The surface covered by the binder lay mainly along two helices of the target and the loops that follow them, where hydrophobic side chains sit among acidic ones. The target was the Stage 0 sporulation protein A homolog from Acetobacterium, possibly a single domain of it, and the binder was an antibody Fv. All structures and effects described here came from a prediction model rather than experiment, and real binding may differ.

Target sequence: MNNQIACYIADDSSLIRKIMSGICDEMGLSVLAEYENGDSMYESLTMLERTSPDVIFLDINMPGRSGKDLLDLLLDLNPEFIIIIVSSVDDTLLIKECLELGASNFIHKNTGKNAMKEIITTTLKNNGLV

Starting design: VH: QVQLVQSGAEVKKPGSSVKVSCKASGGSLSRAVISWVRQAPGQGLEWMGSILVMFDKTNYAQKFQGRVTITADESTSTAYMELSSLRSEDTAVYYCARIEHLAFAHWGQGTLVTVSS VL: DIQMTQSPSSVSASVGDRVTITCRASQGIRKRLNWYQQKPGKAPKLLIYAARRLQSGVPSRFSGSGSGTDFTLTISSLQPEDFATYYCQQVYTGFTFGQGTKVEIK

Predicted starting complex, target first:
Amino acid sequence: MNNQIACYIADDSSLIRKIMSGICDEMGLSVLAEYENGDSMYESLTMLERTSPDVIFLDINMPGRSGKDLLDLLLDLNPEFIIIIVSSVDDTLLIKECLELGASNFIHKNTGKNAMKEIITTTLKNNGLV
Amino acid sequence: QVQLVQSGAEVKKPGSSVKVSCKASGGSLSRAVISWVRQAPGQGLEWMGSILVMFDKTNYAQKFQGRVTITADESTSTAYMELSSLRSEDTAVYYCARIEHLAFAHWGQGTLVTVSS
Amino acid sequence: DIQMTQSPSSVSASVGDRVTITCRASQGIRKRLNWYQQKPGKAPKLLIYAARRLQSGVPSRFSGSGSGTDFTLTISSLQPEDFATYYCQQVYTGFTFGQGTKVEIK
């Protein structure tokens, strides 16, 4: 049944992926895939071997391709993707730039669990998924 | 804008192979996803497979797995589709297309492949 | 595999008519649906992506709607150049086309 919200998580930190996956589980979101780098996620999204996600949690600080370049590739691939930036960087300008490129929201990695859930819920409501 | 130009029509015998080319002009293939779609006479559109050129990654429709090979050469901005062990039911127009917005936004003109004995 | 079924198989219509074509997915696909137009001897042309987004250069008389399993392409006032075959395509898992709907002159 595809009415469960499907998520991908892209972050090079296994700890952050585990935290985000746990939050998704508690919220009843389905984590379909996790990626350690942006290029492997982009490959999967373009080939559609796996079900396309509704929501992408994207670490803009992953090694390799810049998070801003990846964000641009993702939204060019599908403007309906709901992309929530996950960042350890408290950089108001970088966050503003990602939102201007079309990111749906952001979460600082040090945000508490309940605050993360609220940001996710608000984002889903704003995009008509809940 | 991006234009896709395919190689010319071919007549092939059963059991042989065909390799169709798709050259991009007005742009690079380096970030492209190129898909191949065929259409038998009087029939609908059938996706065969795709290649993400920058990673040389392919995905083939199950029906064609083992018979189709999709490749690309970034230096010549050309993608290729090779179909082996041809049968008469492989007679079709073969199209290449470039993906934008998870849609086939740009199409080649098509290549008629006729398989007859 | 996700099957895509179009209705009707063909429709006879006159210039100026409102034409509606439907497409049904065998399972929910969100808005991951595209529409194409194909004229005889020509490559398909993208009309609509993401269920409702109009491709650049496509006339505003074309519109798409739907989500989940049921989708509609509407031509608000049929023009002579709109007589063609129309295909839907799901892009949720893989790339699957519907069987096509032919719009013919009445």

Residues are numbered sequentially along each chain. Binder residues are labelled VH or VL, and all others belong to the target. Each round was compared with the incumbent, the best design up to that point.

## Round 1: VL 93

VL Thr93Ile replaced a CDR-L3 threonine that hydrogen-bonded to target Thr51. The modelled interaction was essentially unchanged, and the starting design remained the incumbent. Isoleucine only grazed the loop from Leu48 to Thr51, suggesting that the hydrogen bond was dispensable.

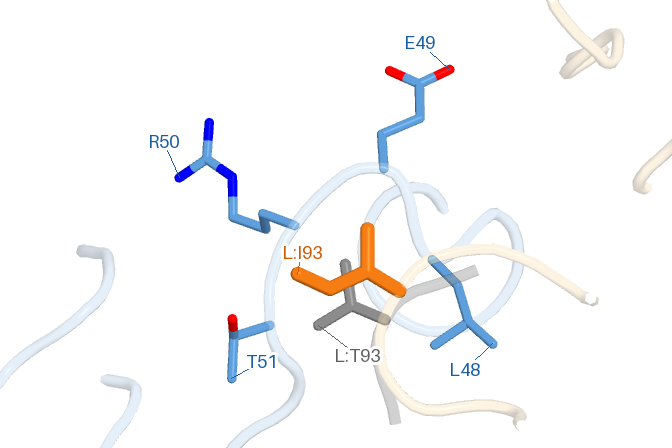
VL Thr93Ile beside target Leu48 to Thr51, with the old side chain in gray, the new in orange and the target in blue. Throughout, dashed lines are the polar contacts of just the one model drawn; the text follows the consensus of the predictions, so the two can differ.

## Round 2: VH 50 and VL 50

VH Ser50Tyr enlarged a CDR-H2 residue at the edge of target Met47, while VL Ala50Val enlarged a CDR-L2 residue resting against Glu80. By the model, this variant was far less likely to bind, and it was discarded. Its placement on the target was too uncertain for contacts to be read. Crowding at either site was a possible cause.

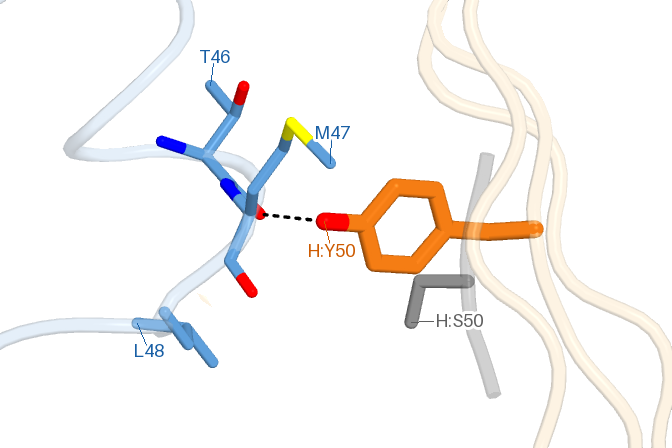
VH Ser50Tyr near target Thr46, Met47 and Leu48.

## Round 3: VL 29, 30 and 95

VL Ile29Pro altered a CDR-L1 residue with no stable target contact. It came with VL Arg30Lys, where arginine formed a salt bridge with Asp54 and bonded to the backbone of Asn2 and Gln4, and VL Phe95Leu, where the ring lay against Leu48. The predicted likelihood of binding hardly moved, so the incumbent stayed. VL Pro29 remained out of contact, VL Lys30 kept the Asp54 and Gln4 interactions, and VL Leu95 still met Leu48. Preserving charge and hydrophobicity probably sufficed, despite small shifts elsewhere.

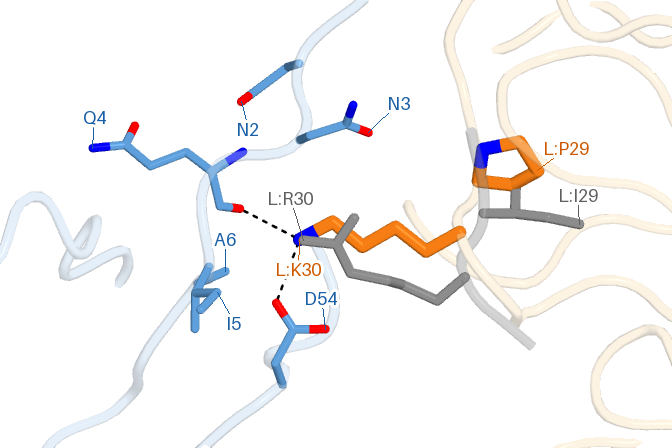
VL Arg30Lys and Ile29Pro with target Asn2 to Ala6 and Asp54.

## Round 4: VL 95

VL Phe95Gly removed the CDR-L3 side chain that covered target Leu48. The modelled interaction became weaker, and the mutation was dropped. Glycine made no lasting contact, and VL Arg32 lost its hydrogen bond to Ser52, while CDR-L2 lost packing against Pro79 and Glu80. Nonpolar bulk here probably both buried Leu48 and steadied the surrounding interface.

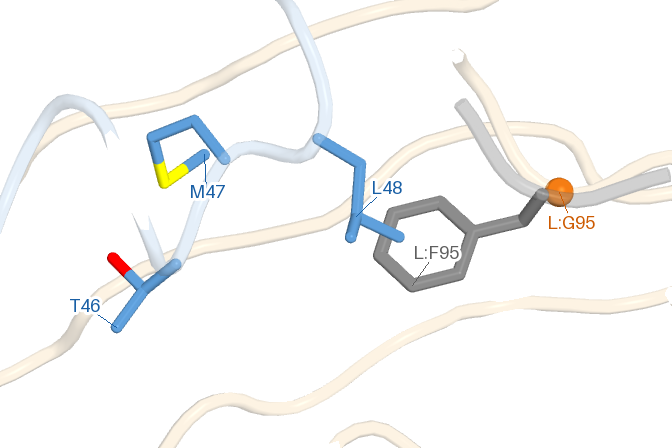
VL Phe95Gly beside target Thr46, Met47 and Leu48.

## Round 5: VH 59, VL 53 and VL 94

VH Asn59Asp changed a residue that bonded to the Met47 backbone and touched Glu49. It was combined with VL Arg53Lys, at a residue contacting Pro79 and paired with Glu80, and VL Gly94Arg, at one sharing a backbone hydrogen bond with Leu48. The model made this design less likely to bind, and it was set aside. VH Asp59 lost the hydrogen bond and brought a negative charge close to Glu49. VL Lys53 kept its salt bridge and VL Arg94 its backbone bond, although VL Arg52 separated from Glu80. Charge repulsion was a plausible cause, but no mutation was isolated.

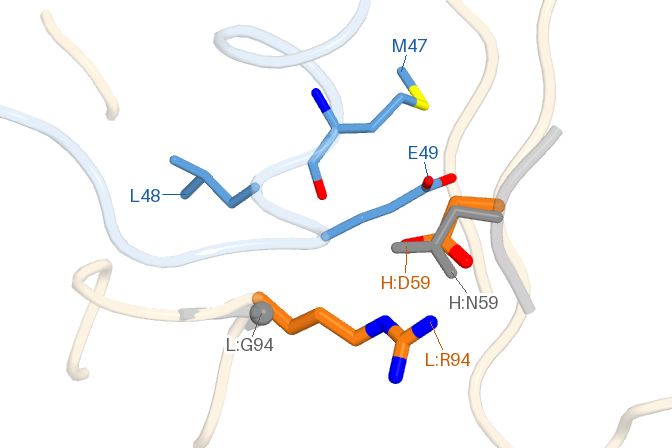
VH Asn59Asp and VL Gly94Arg near target Met47, Leu48 and Glu49.

## Round 6: VL 92

VL Tyr92Ile replaced a CDR-L3 tyrosine that lay against target Thr51 and formed a backbone hydrogen bond with Ser52. The modelled interaction grew much stronger, and this design became the incumbent. Isoleucine retained both contacts. VL Arg30 gained a bond to the Ser52 backbone and VH Leu52 reached Thr46, while some contacts with Asp76, Pro79 and Glu80 disappeared. The smaller, branched side chain may have seated the loop better, but the contacts did not explain so large a gain.

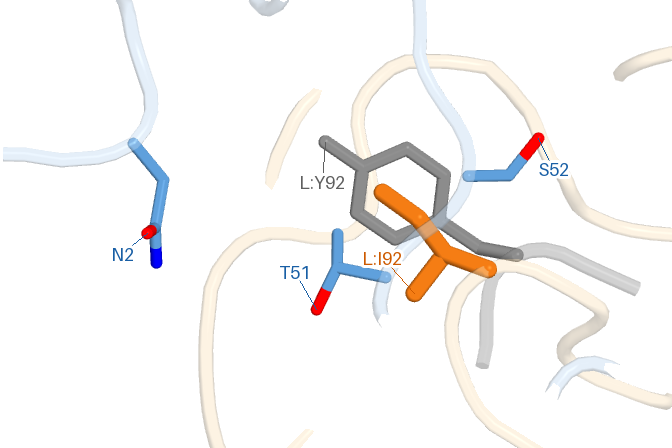
VL Tyr92Ile with target Asn2, Thr51 and Ser52.

## Round 7: VL 93 and 95

VL Thr93Ile and VL Phe95Leu were applied together, replacing the hydrogen-bond partner of target Thr51 and the ring against Leu48. The result was more likely to bind, by the model, and both were carried forward. VL Ile93 now nestled against Glu49, Arg50 and Thr51, and VL Leu95 maintained the Leu48 contact. Both mutations had appeared in earlier neutral rounds, so the benefit may have depended on their pairing or on the neighbouring VL Ile92.

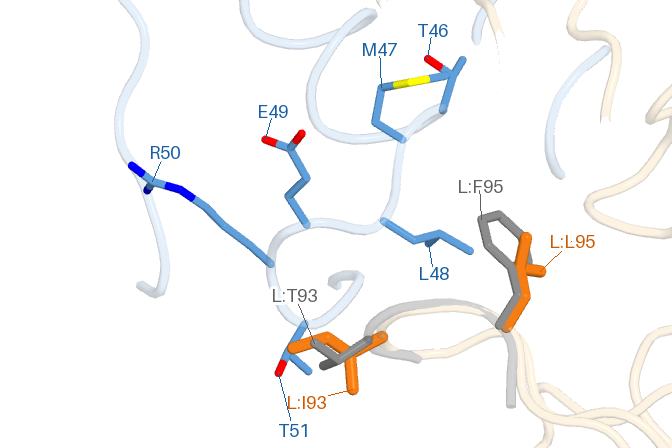
VL Thr93Ile and Phe95Leu along target Thr46 to Thr51.

## Round 8: VL 31

VL Lys31Arg exchanged a CDR-L1 lysine that had no persistent contact with the target. Predicted binding stayed level, and lysine was retained. Arginine found no partner either, which probably explained why the exchange mattered so little.

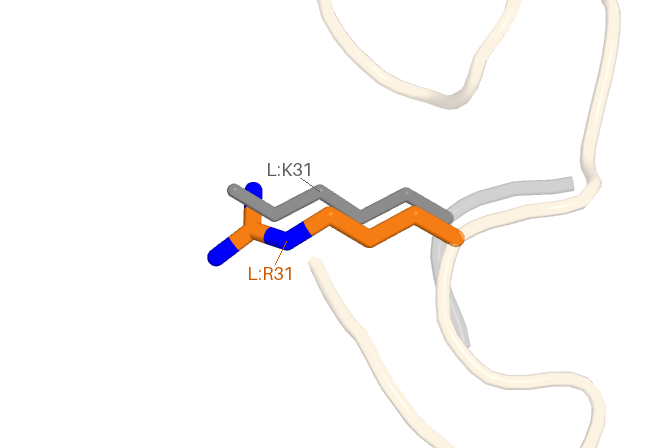
VL Lys31Arg, with no target residue near enough to be drawn.

## Round 9: VH 101

VH His101Phe altered a CDR-H3 residue that rested on target Pro79 and made backbone hydrogen bonds with Asp76 and Leu77. The model saw no appreciable difference, and the incumbent stood. Phenylalanine kept the Pro79 and Leu77 contacts but not the Asp76 bond. Either ring apparently served against the proline.

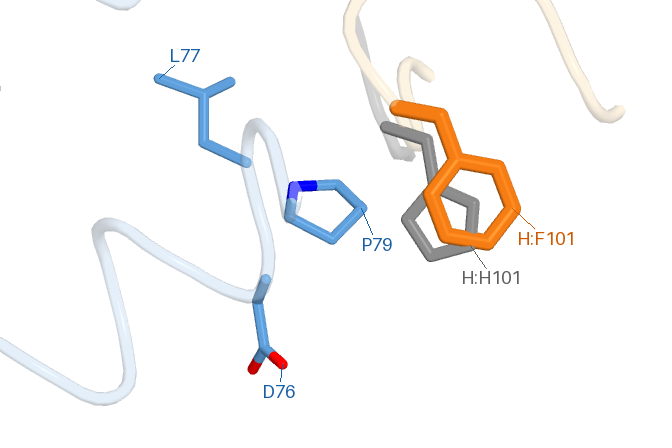
VH His101Phe beside target Asp76, Leu77 and Pro79.

## Round 10: VH 99, VH 102 and VL 95

VH Ile99Leu changed a CDR-H3 residue that only brushed target Leu77, and VH Leu102Met one that contacted Leu77 and Asn78 and bonded to the Leu77 backbone. VL Leu95Trp enlarged the side chain against Leu48. Together they strengthened the modelled interaction and gave a new incumbent. VH Leu99 remained peripheral, VH Met102 added Leu48 to its predecessor's contacts, and VL Trp95 stayed on Leu48, while VH Met54 left Tyr42. Fuller burial of Leu48 was a likely explanation, although the individual contributions could not be separated.

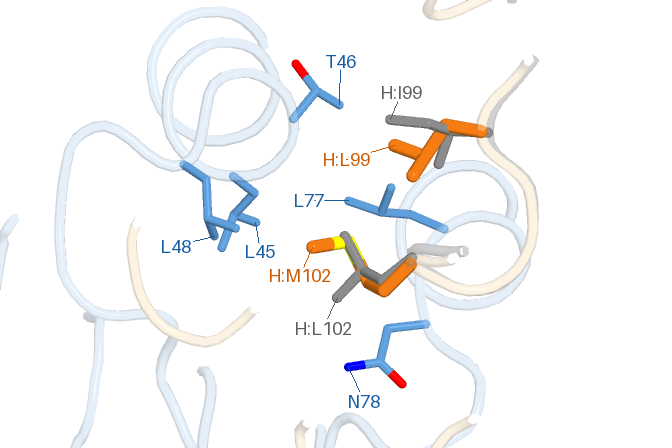
VH Leu102Met and Ile99Leu near target Leu45, Thr46, Leu48, Leu77 and Asn78.

## Round 11: VL 30

VL Arg30Phe put an aromatic ring in place of the arginine paired with target Asp54. Binding became far less likely in the model, and the arginine was kept. Phenylalanine lay against Met1 and Asp54, and VL Arg32 took up a salt bridge with the aspartate, evidently without compensating. Given that lysine had been tolerated in round 3, this position appeared to need a positive charge.

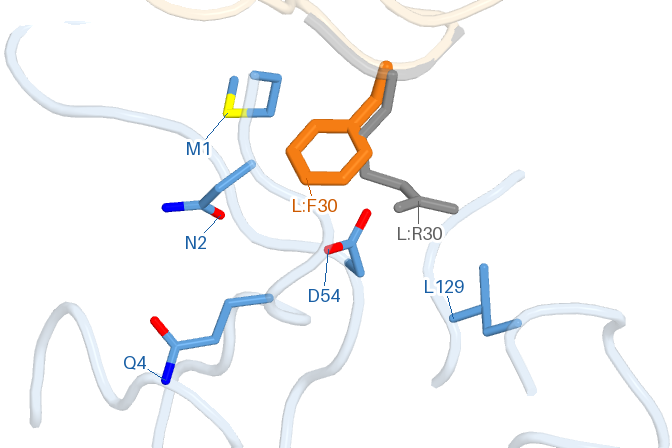
VL Arg30Phe with target Met1, Asn2, Gln4, Asp54 and Leu129.

## Round 12: VH 101 and 102

VH His101Lys replaced the ring on target Pro79, and VH Met102Phe the side chain touching Leu48, Leu77 and Asn78. Both original residues bonded to the Leu77 backbone. The modelled interaction was about as strong as before, so neither mutation was adopted. The existing contacts survived, VH Lys101 added a backbone bond to Asp76, and VH Phe102 reached Phe81. These additions brought no predicted advantage, perhaps because the patch was already adequately filled.

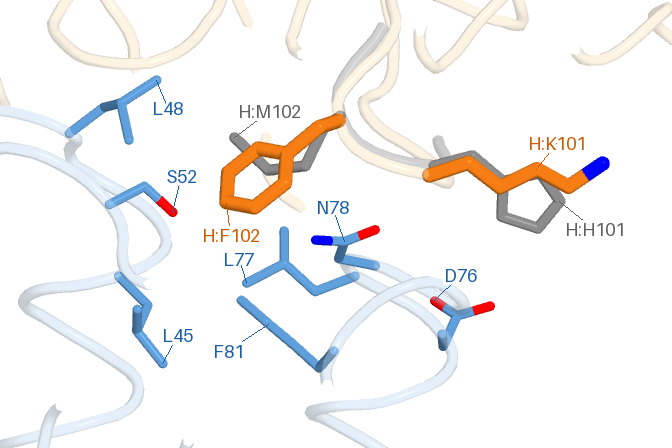
VH Met102Phe and His101Lys among target Leu48, Asp76, Leu77, Asn78 and Phe81.

## Round 13: VH 31 and VL 95

VH Arg31Asn removed a CDR-H1 arginine that paired with target Asp72 and lay on Leu73, while VL Trp95Arg replaced the ring against Leu48. The modelled interaction weakened sharply, and the incumbent was retained. VH Asn31 merely skimmed Tyr42. VL Arg95 still touched Leu48 and bonded to the Thr46 backbone, but placed a charge on a hydrophobic patch. That mismatch, the lost salt bridge or both could have been responsible.

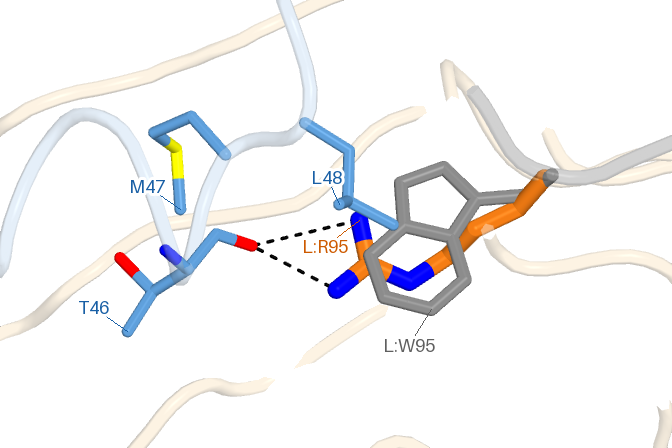
VL Trp95Arg beside target Thr46, Met47 and Leu48.

## Round 14: VH 57 and 101

VH Lys57Arg changed a CDR-H2 residue lying across target Glu43 and Met47, and VH His101Phe again replaced the histidine on Pro79. The variant was about equally likely to bind, by the model, and was not taken forward. VH Arg57 added a salt bridge with Glu49, and VH Phe101 preserved the histidine's contacts. The new ion pair may have been too exposed to water to contribute much.

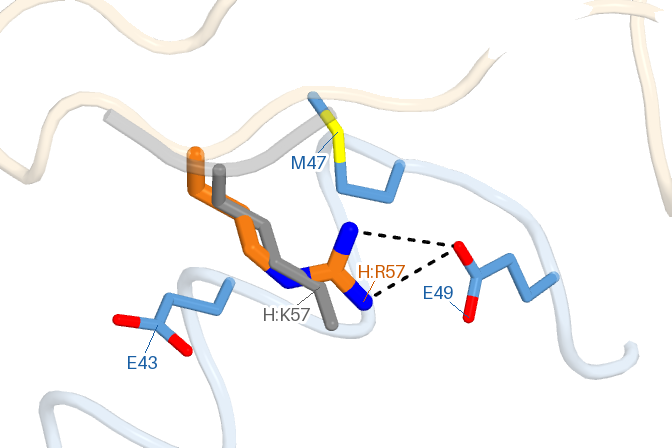
VH Lys57Arg with target Glu43, Met47 and Glu49.

## The final design and the target's preferences

The best design was that of round 10, carrying VH Ile99Leu and Leu102Met with VL Tyr92Ile, Thr93Ile and Phe95Trp. By the model, it was far more likely to bind than the starting design.

Final design: VH: QVQLVQSGAEVKKPGSSVKVSCKASGGSLSRAVISWVRQAPGQGLEWMGSILVMFDKTNYAQKFQGRVTITADESTSTAYMELSSLRSEDTAVYYCARLEHMAFAHWGQGTLVTVSS VL: DIQMTQSPSSVSASVGDRVTITCRASQGIRKRLNWYQQKPGKAPKLLIYAARRLQSGVPSRFSGSGSGTDFTLTISSLQPEDFATYYCQQVIIGWTFGQGTKVEIK

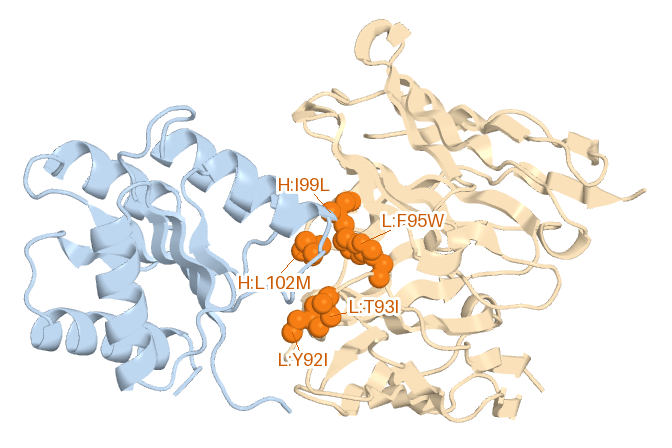
The final complex, with the target in pale blue, the binder in pale orange and the mutated side chains as orange spheres.

The predictions favoured hydrophobic side chains around target Leu48 and Leu77, supplied by tryptophan at VL 95 and methionine or phenylalanine at VH 102. Along the loop from Glu49 to Ser52 they favoured isoleucine at VL 92, the largest single-mutation gain, with isoleucine at VL 93 helpful only in combination. Backbone hydrogen bonds from VL 92, VL 94 and VH 102 persisted, as did CDR-H2 packing on the helix from Asp39 to Met47. A positive charge at VL 30, facing Asp54, was strongly preferred, whereas VL 31 and VH 101 tolerated the substitutions tried.

The clearest changes to avoid, by the model, were glycine at VL 95 and phenylalanine at VL 30. Evidence from combined mutations also argued, less firmly, against enlarging VH 50 or VL 50, placing an acid at VH 59 near Glu49, putting arginine at VL 95, or removing the VH Arg31 that paired with Asp72.